# Mutating a minibinder against a plant UTP25 C-terminal domain-containing protein

The target, a UTP25 C-terminal domain-containing protein from Mesangiospermae (possibly just one domain of it): MLSLSRCNLFSLQVFPKIKDSIQGGIMLCISSYFEFVRLRNFLKSQEALFCLLGEYTKQSDISRGRVWFFQGQRKIMLYTERAHFYHRYKIRAIQKLIIYSLPERKEFYPEIVNMLEGSQNMSCTVLFSRFDQFRLERIVGSASAKRMITSEKGVFVFC

The starting binder, 67 residues long: MGPYLEISRDEDGNLIVRIYIIEDGRRRVYAFRLPASMTILDALDLIFNGDEEAFLSFEVEVEEEEN

Predicted starting complex, target first:
Amino acid sequence: MLSLSRCNLFSLQVFPKIKDSIQGGIMLCISSYFEFVRLRNFLKSQEALFCLLGEYTKQSDISRGRVWFFQGQRKIMLYTERAHFYHRYKIRAIQKLIIYSLPERKEFYPEIVNMLEGSQNMSCTVLFSRFDQFRLERIVGSASAKRMITSEKGVFVFC
Amino acid sequence: MGPYLEISRDEDGNLIVRIYIIEDGRRRVYAFRLPASMTILDALDLIFNGDEEAFLSFEVEVEEEEN
Repeated sequence: MLSLSRCNLFSLQVFPKIKDSIQGGIMLCISSYFEFVRLRNFLKSQEALFCLLGEYTKQSDISRGRVWFFQGQRKIMLYTERAHFYHRYKIRAIQKLIIYSLPERKEFYPEIVNMLEGSQNMSCTVLFSRFDQFRLERIVGSASAKRMITSEKGVFVFC
Repeated sequence: MGPYLEISRDEDGNLIVRIYIIEDGRRRVYAFRLPASMTILDALDLIFNGDEEAFLSFEVEVEEEEN
């Protein structure tokens, strides 16, 4: 299915919530290099203050970006699964985690999410592939169906 | 437009999972309150690998609270 759908979801629903925020510490986690490039271009087009931490990012830029992120001078850090795989960075000052795409390796979930845990005002936003979206759609549909069934039983008993 | 999740904690430390659905430009929300002892990882594991009915049992009132 289309990576454009997830890009539209981020740009239309998620990014507006953070673009007006004064608060930094926003980590955007991406599993695909293609998605990383598209998100980088989007953030540049929005003149957002961000830094890059991907597998092809020059080490001097990584070091500088980590300092800027910690100090709040760059609100958003783009972080890739491959960078995490190779270097296992422990990034400080994360207050909001946006999982743009779930890691392909499940063992990375604890490492990435644990960088967020401990904040009282933390939040974690998760965007999904098409297959994972079907799971969520089923859950929502089941919740709606249960409500409809309960209502029908009530009406049926009185009629 | 596909659904997405937001996980945060309320004042009592409970995990609040919100599933957002975008329909006709409107955002609908379904909310689930999980015990404070659960981590974000526990919540994600329950959602994707756990019993669907167990997760649904945590739903809290969502009669258009977000309207």

The site centers on a target strand carrying C124 and V126, followed by F128. Around it lie helical patches: L9, Q13, V14 and K17; Y109, P110 and V113; and a stretch from R135 to R147 that mixes arginines with hydrophobic residues. The binder's first strand pairs with the target strand, while its other strands and its helices reach the surrounding patches.

All structures and effects on binding here are computed from predictions of the interface, not measured. Each step mutates the best design so far and is compared with it.

## Step 1: A31→V and L41→A

Q: Binder A31, in strand 3, has no steady target contact, while L41, in helix 1, rests on target Y109, P110 and V113. Do A31→V and L41→A improve predicted binding?

A: No, predicted binding is on a par, and neither is kept. V31 makes no steady contact either, and A41 retains only target P110. The leucine's other contacts seem to contribute little.

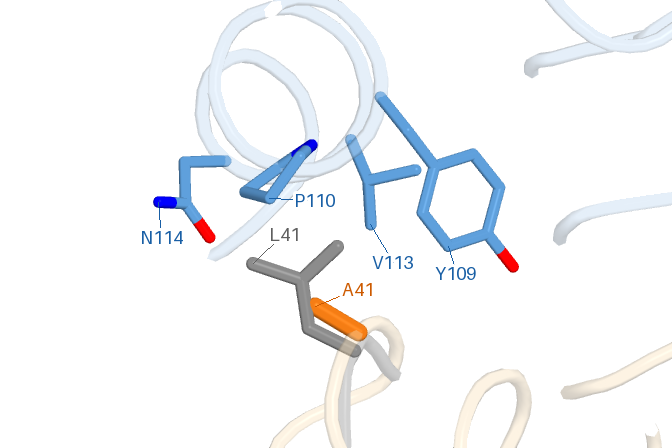
L41→A, with the old side chain gray, the new one orange, and target Y109, P110, V113 and N114 blue. In every panel, a dashed line is a polar contact in that particular model; the description keeps to bonds found in a majority of the models.

## Step 2: L41→Y

Q: What is the impact of L41→Y, which replaces the same binder leucine over target Y109, P110 and V113 with an aromatic residue?

A: Computed binding strength is essentially unaffected, so leucine stays. The tyrosine meets target Y109 and P110 but not V113, and its extra bulk apparently adds nothing.

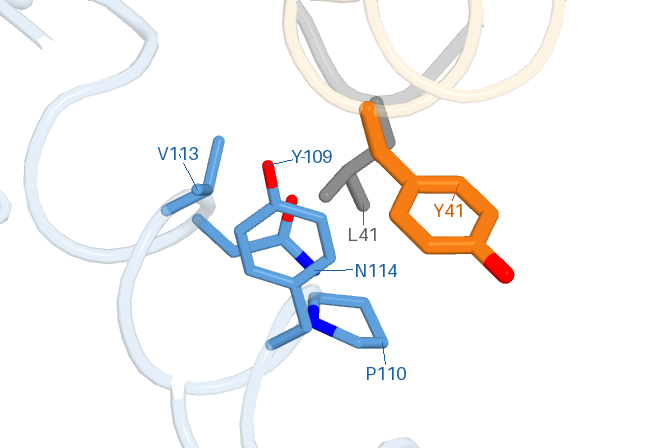
L41→Y beside target Y109, P110, V113 and N114.

## Step 3: L41→F

Q: Does L41→F, a ring without the hydroxyl at that same target patch, favor or disfavor binding?

A: It does neither in the prediction and is set aside. Phenylalanine also touches target Y109 and P110. With small and large replacements faring alike, this position looks tolerant.

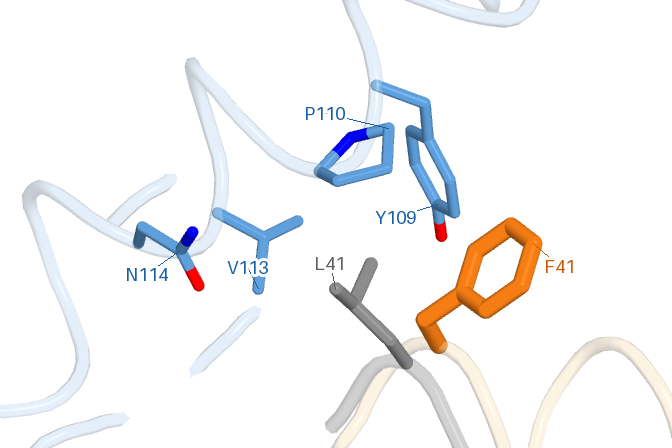
L41→F beside target Y109, P110, V113 and N114.

## Step 4: E52→F

Q: Binder E52, in helix 2, forms a salt bridge with target R138, touches I139 and hydrogen-bonds to S142. Is the E52→F variant a tighter or looser binder?

A: Neither; predicted affinity roughly matches, and glutamate stays. The ring lies against target R138 and I139. This packing, or new hydrogen bonds elsewhere to target Q13 and K17, may offset the lost polar interactions.

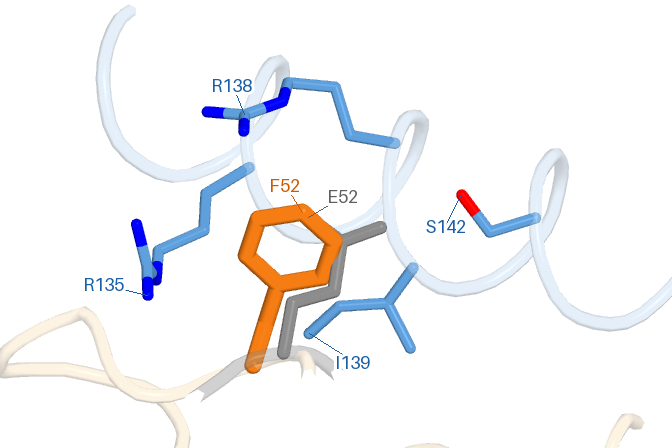
E52→F among target R135, R138, I139 and S142.

## Step 5: Y30→M and I40→Y

Q: Binder Y30, in strand 3, touches target V140 and A143. Binder I40, in helix 1, nestles among target V113, E117, M122 and C124, its backbone hydrogen-bonded to E117. Do Y30→M and I40→Y improve binding?

A: No, predicted binding declines sharply, and both are dropped. No reliable pose emerges. Tyrosine may be too bulky for the isoleucine's niche, but the mutations' effects cannot be separated.

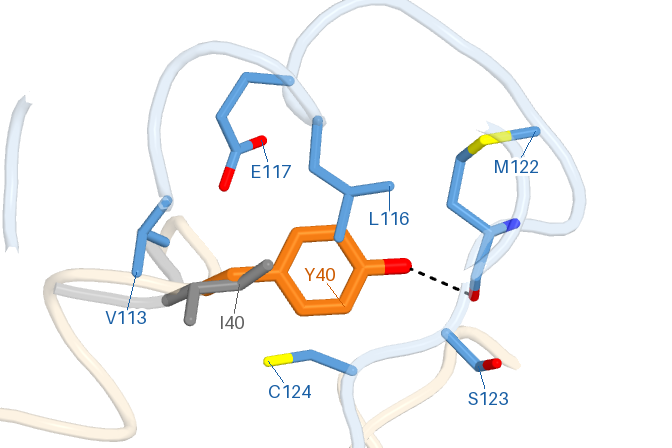
I40→Y with target V113, L116, E117, M122, S123 and C124.

## Step 6: Y4→Q

Q: Binder Y4, in strand 1, spans target L9, Q13, V14, T125 and L127. How does Y4→Q affect binding strength?

A: Predicted strength decreases, so tyrosine stays. The variant cannot be placed on the target with confidence. A flexible, polar glutamine is probably a poor substitute for a broad ring on this largely hydrophobic patch.

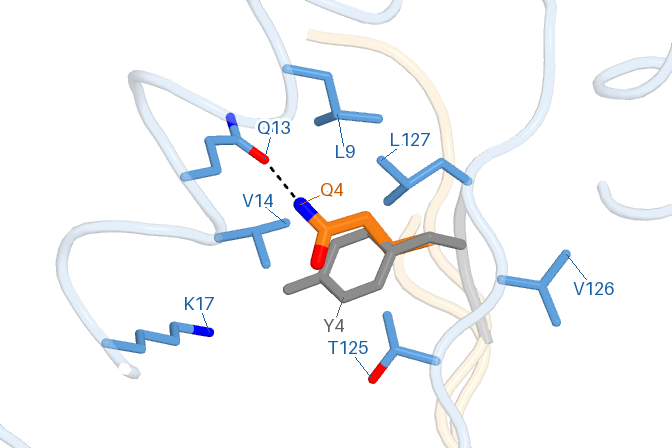
Y4→Q near target L9, Q13, V14, K17 and L127.

## Step 7: I47→L

Q: Binder I47, in helix 1, hydrogen-bonds through its backbone to target R135. Does I47→L favor or disfavor binding?

A: It is predicted to do neither and is not retained. Leucine makes the same bond, which plausibly explains the tie, since a backbone interaction need not depend on side-chain branching.

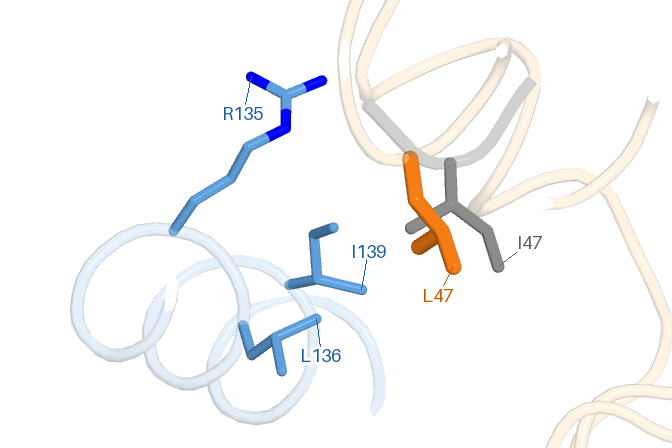
I47→L beside target R135, L136 and I139.

## Step 8: Y4→T

Q: Y4→T puts a short, branched residue where the binder's ring covers target L9, Q13, V14, T125 and L127. Is binding tighter or looser?

A: Far looser in the prediction, and the mutation is discarded. There is no trustworthy pose to inspect. Threonine generally suits strands, but it likely lacks the reach to cover this patch.

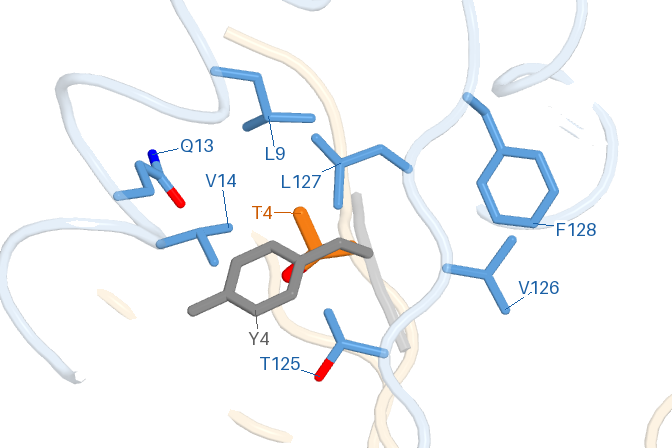
Y4→T near target L9, Q13, V14, T125 and L127.

## Step 9: S8→I and I21→L

Q: Binder S8, in strand 1, touches target S123, and binder I21, in strand 2, touches target V140. Does the version with S8→I and I21→L bind better?

A: No, modeled binding declines, and neither is kept. I8 still meets target S123, while L21 only grazes target E137 and V140. Binder Y30 and F48 lose contact with target A143 and L136, respectively. Looser packing may be responsible, though neither mutation is tested alone.

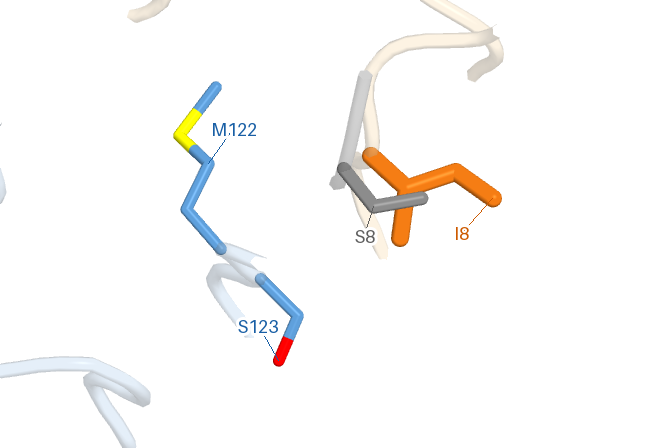
S8→I beside target M122 and S123.

## Step 10: I7→F and L56→Q

Q: Binder I7, in strand 1, pairs backbones with target C124. Binder L56, in helix 2, leans on target I139, S142 and A143. What is the impact of I7→F with L56→Q?

A: Predicted binding strength is about the same, so the starting design stands. F7 preserves the pairing and adds packing against target C124 and V126. Q56 trades the leucine's packing for a hydrogen bond to the backbone of target I139. Gains and losses may cancel.

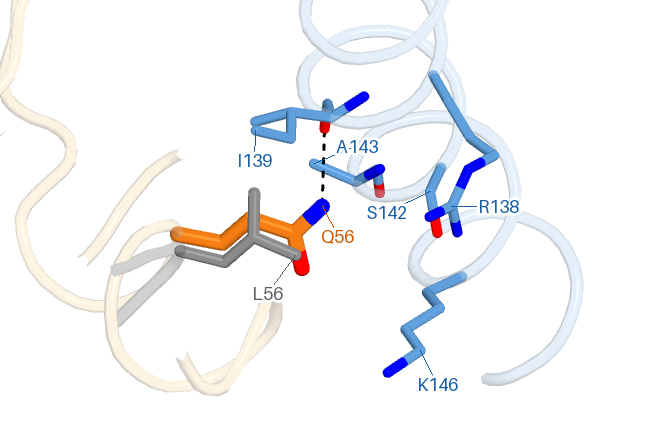
L56→Q with target R138, I139, S142, A143 and K146.

## Step 11: Y4→A

Q: Y4→A leaves only a methyl group where the binder's tyrosine meets target L9, Q13, V14, T125 and L127. Does this favor or disfavor binding?

A: It strongly disfavors predicted binding and is rejected. The binder's placement becomes uncertain, consistent with the ring serving as an anchor.

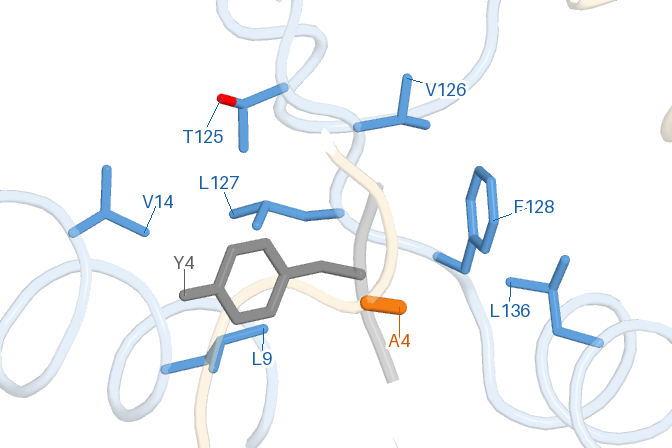
Y4→A near target L9, V14, T125 and L127.

## Step 12: Y4→I

Q: With hydrophobic isoleucine replacing the binder's tyrosine on that same target patch, is the Y4→I variant tighter or looser?

A: Looser, as computed, so tyrosine remains. Isoleucine holds target L9, Q13 and L127 but misses V14 and T125. Isoleucine and glutamine both cost less than the smaller threonine and alanine, suggesting that coverage matters here.

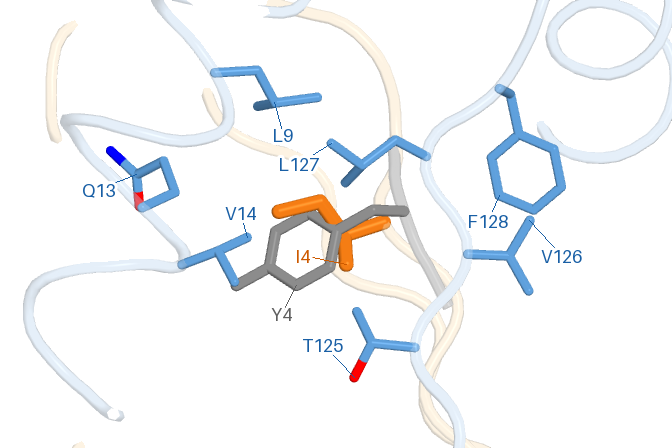
Y4→I near target L9, Q13, V14, T125 and L127.

## Step 13: L5→A and F32→Y

Q: Binder L5, in strand 1, pairs backbones with target V126 and touches F128 and L136. Binder F32, in strand 3, just brushes target I139. Do L5→A and F32→Y improve binding?

A: Yes, predicted binding improves, and both are carried forward. A5 keeps the pairing and the contact with target F128, Y32 meets target V140, and the pose shifts, with binder Y4 gaining a hydrogen bond to target K17. The smaller alanine may let the binder settle differently, but either mutation could account for the gain.

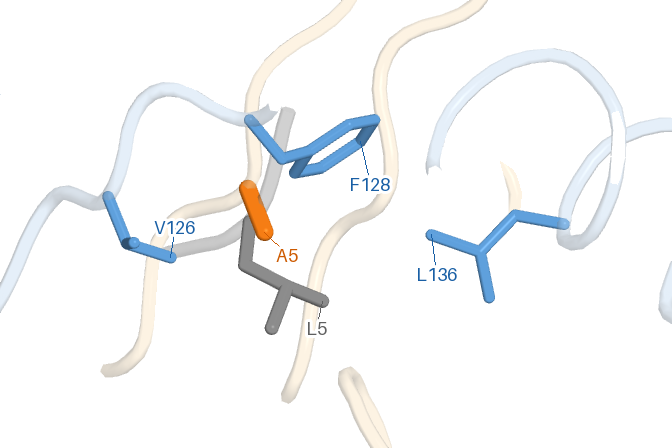
L5→A beside target V126, F128 and L136.

## Step 14: E52→P

Q: In the shifted pose, binder E52 touches target S142, A143 and K146, with a hydrogen bond to S142 and a salt bridge to K146. What does E52→P do to binding strength?

A: Predicted strength increases, and proline is adopted. The pose moves again: P52 sits against target R135, R138 and I139, and binder P3 gains a backbone hydrogen bond with target F128. Proline often suits the beginning of a helix, so it may steady helix 2 while offering a more compact packing surface than phenylalanine did in the earlier design.

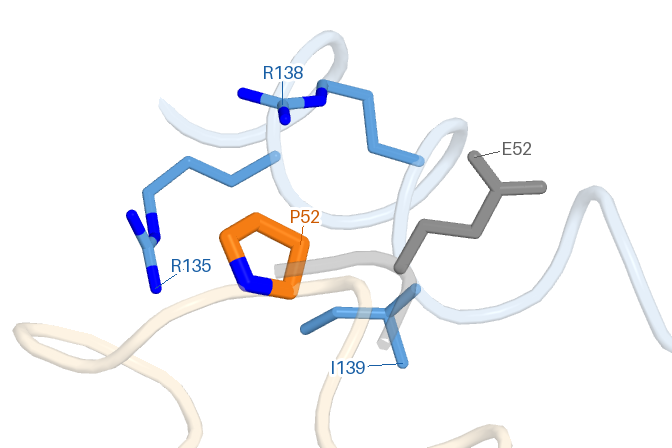
E52→P with target R135, R138 and I139, the old binder laid onto the new pose.

## Step 15: I21→L and N49→P

Q: Binder I21 now has no steady target contact, and N49, at the end of helix 1, only skims target R135. Do I21→L and N49→P favor or disfavor binding?

A: They heavily disfavor it in the prediction, and both are dropped. L21 reaches target E137 and V140, and P49 still skims R135. Binder Y30 loses target A143, and binder Y32 loses its packing and hydrogen bond with target I139. Proline may distort the binder's backbone, though this pair cannot establish that.

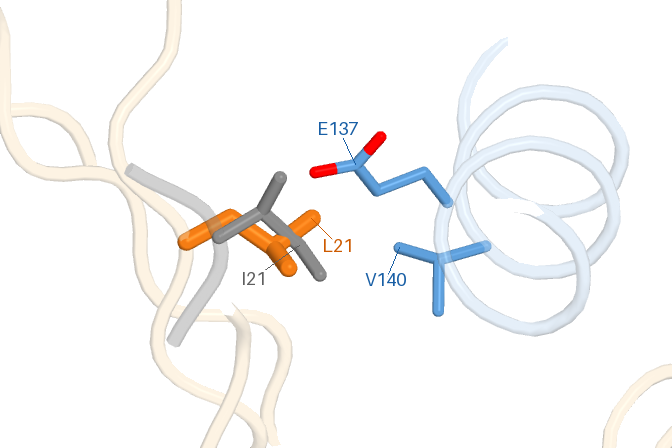
I21→L beside target E137 and V140.

## Step 16: P3→D

Q: Binder P3, in the loop before strand 1, pairs backbones with target F128 and rests against F128 and L136. Is the P3→D variant tighter or looser?

A: Tighter, by prediction, and it becomes the best design so far. Aspartate keeps the same contacts, while elsewhere binder I21 gains target V140 and binder I19 loses target L136. The contacts do not clearly explain the improvement.

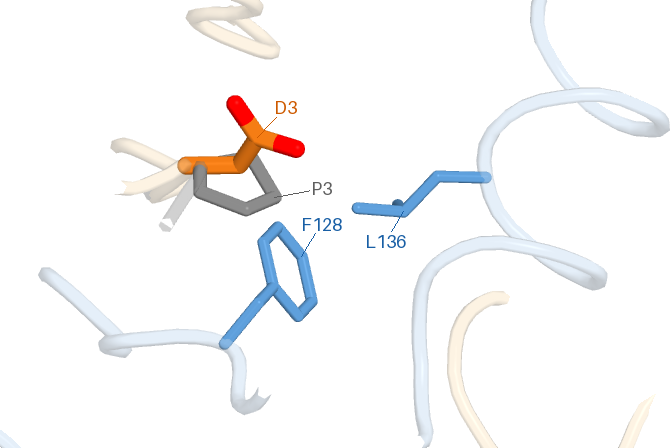
P3→D beside target F128 and L136.

## Step 17: N49→P

Q: Binder N49 now makes only glancing contact with target K106 and R135. Does N49→P on its own improve binding?

A: No, predicted binding falls steeply, so asparagine stays. No dependable pose is found. Proline lacks a backbone NH and restricts backbone angles, so it probably disrupts the end of helix 1, where neighboring residues bond to target R135. It could also account for the loss in step 15.

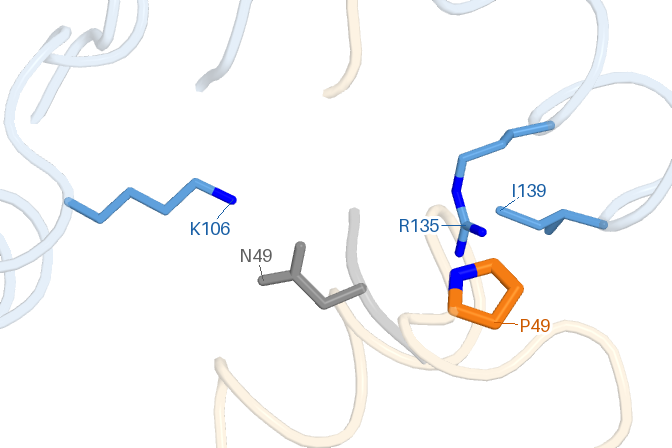
N49→P with target K106, R135 and I139, the variant laid onto the earlier design's pose.

## Step 18: L44→A

Q: Binder L44, in helix 1, fits against target Y109, V113 and V126, and its backbone hydrogen-bonds to Y109. What is the impact of L44→A?

A: Computed binding strength decreases greatly, and leucine is retained. Alanine scarcely reaches target V113. The shorter side chain likely leaves a hydrophobic gap between the target's helix and strand.

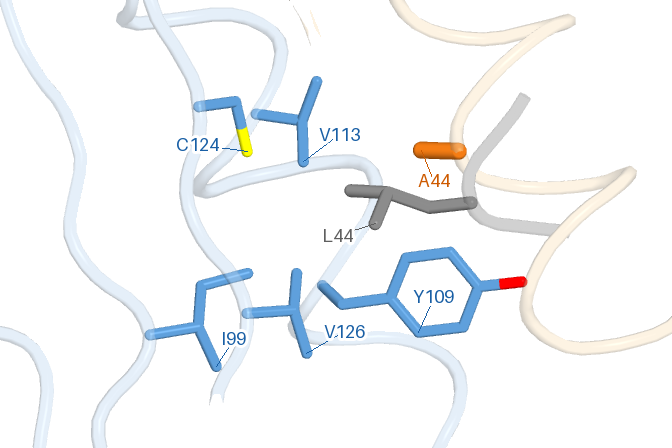
L44→A among target I99, Y109, V113, C124 and V126.

## Step 19: D45→S

Q: Binder D45, also in helix 1, makes a backbone hydrogen bond to target Y109. Does D45→S favor or disfavor binding?

A: It strongly disfavors modeled binding and is not kept. Serine has no steady target contact, binder L44 also loses its bond to target Y109, and binder I40 loses target L116. Since the lost bonds involve the backbone, aspartate may act indirectly, by supporting the helix's shape or position.

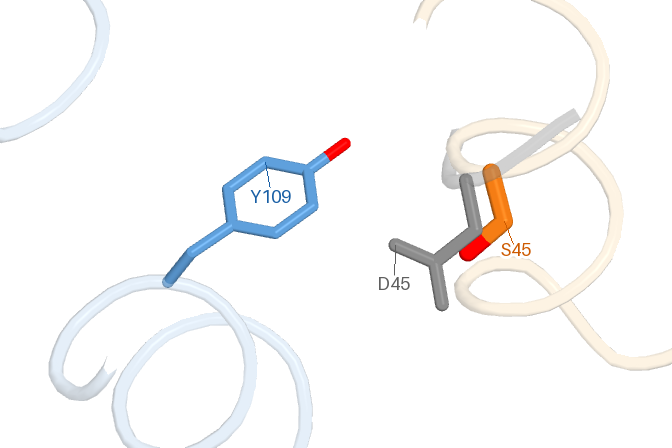
D45→S beside target Y109.

## The final design

The best design overall carries P3→D, L5→A, F32→Y and E52→P. It is predicted to bind far better than the starting design, and its interface is modeled with confidence.

Its sequence: MGDYAEISRDEDGNLIVRIYIIEDGRRRVYAYRLPASMTILDALDLIFNGDPEAFLSFEVEVEEEEN

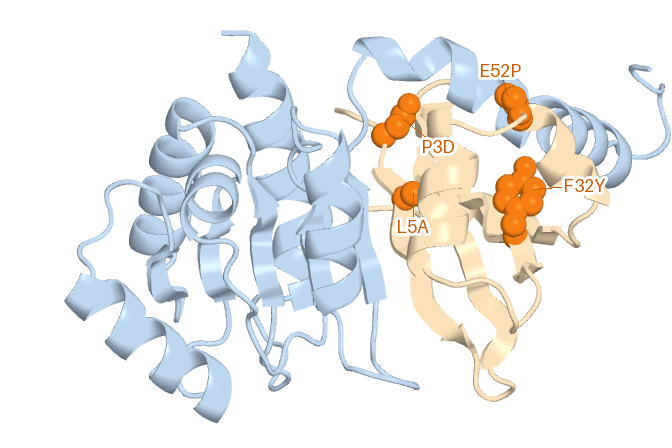
The whole final complex, with the target pale blue, the binder pale orange, and side chains that differ from the start as orange spheres.

## What this target wants from a binder

The predictions favor a binder whose backbone at positions 3, 5 and 7 pairs with target F128, V126 and C124. Aspartate does better than proline at 3, and alanine at 5 helps in combination with tyrosine at 32. Position 4 prefers tyrosine to every replacement tried, with its ring covering target L9, Q13, V14 and L127 and a hydrogen bond to K17.

In binder helix 1, they favor leucine at 44 against target Y109, V113 and V126, aspartate at 45, and a backbone placed to hydrogen-bond with target Y109 and R135. Binder I40 and F48 add hydrophobic packing, while positions 41 and 47 tolerate the replacements tried. In helix 2, proline at 52 is favored against target R135, R138 and I139, even at the cost of a salt bridge.

The predictions argue against shrinking binder Y4 or L44, serine at 45 and proline at 49. They also disfavor Y30→M with I40→Y, and S8→I with I21→L, although the responsible mutation in each pair is unresolved.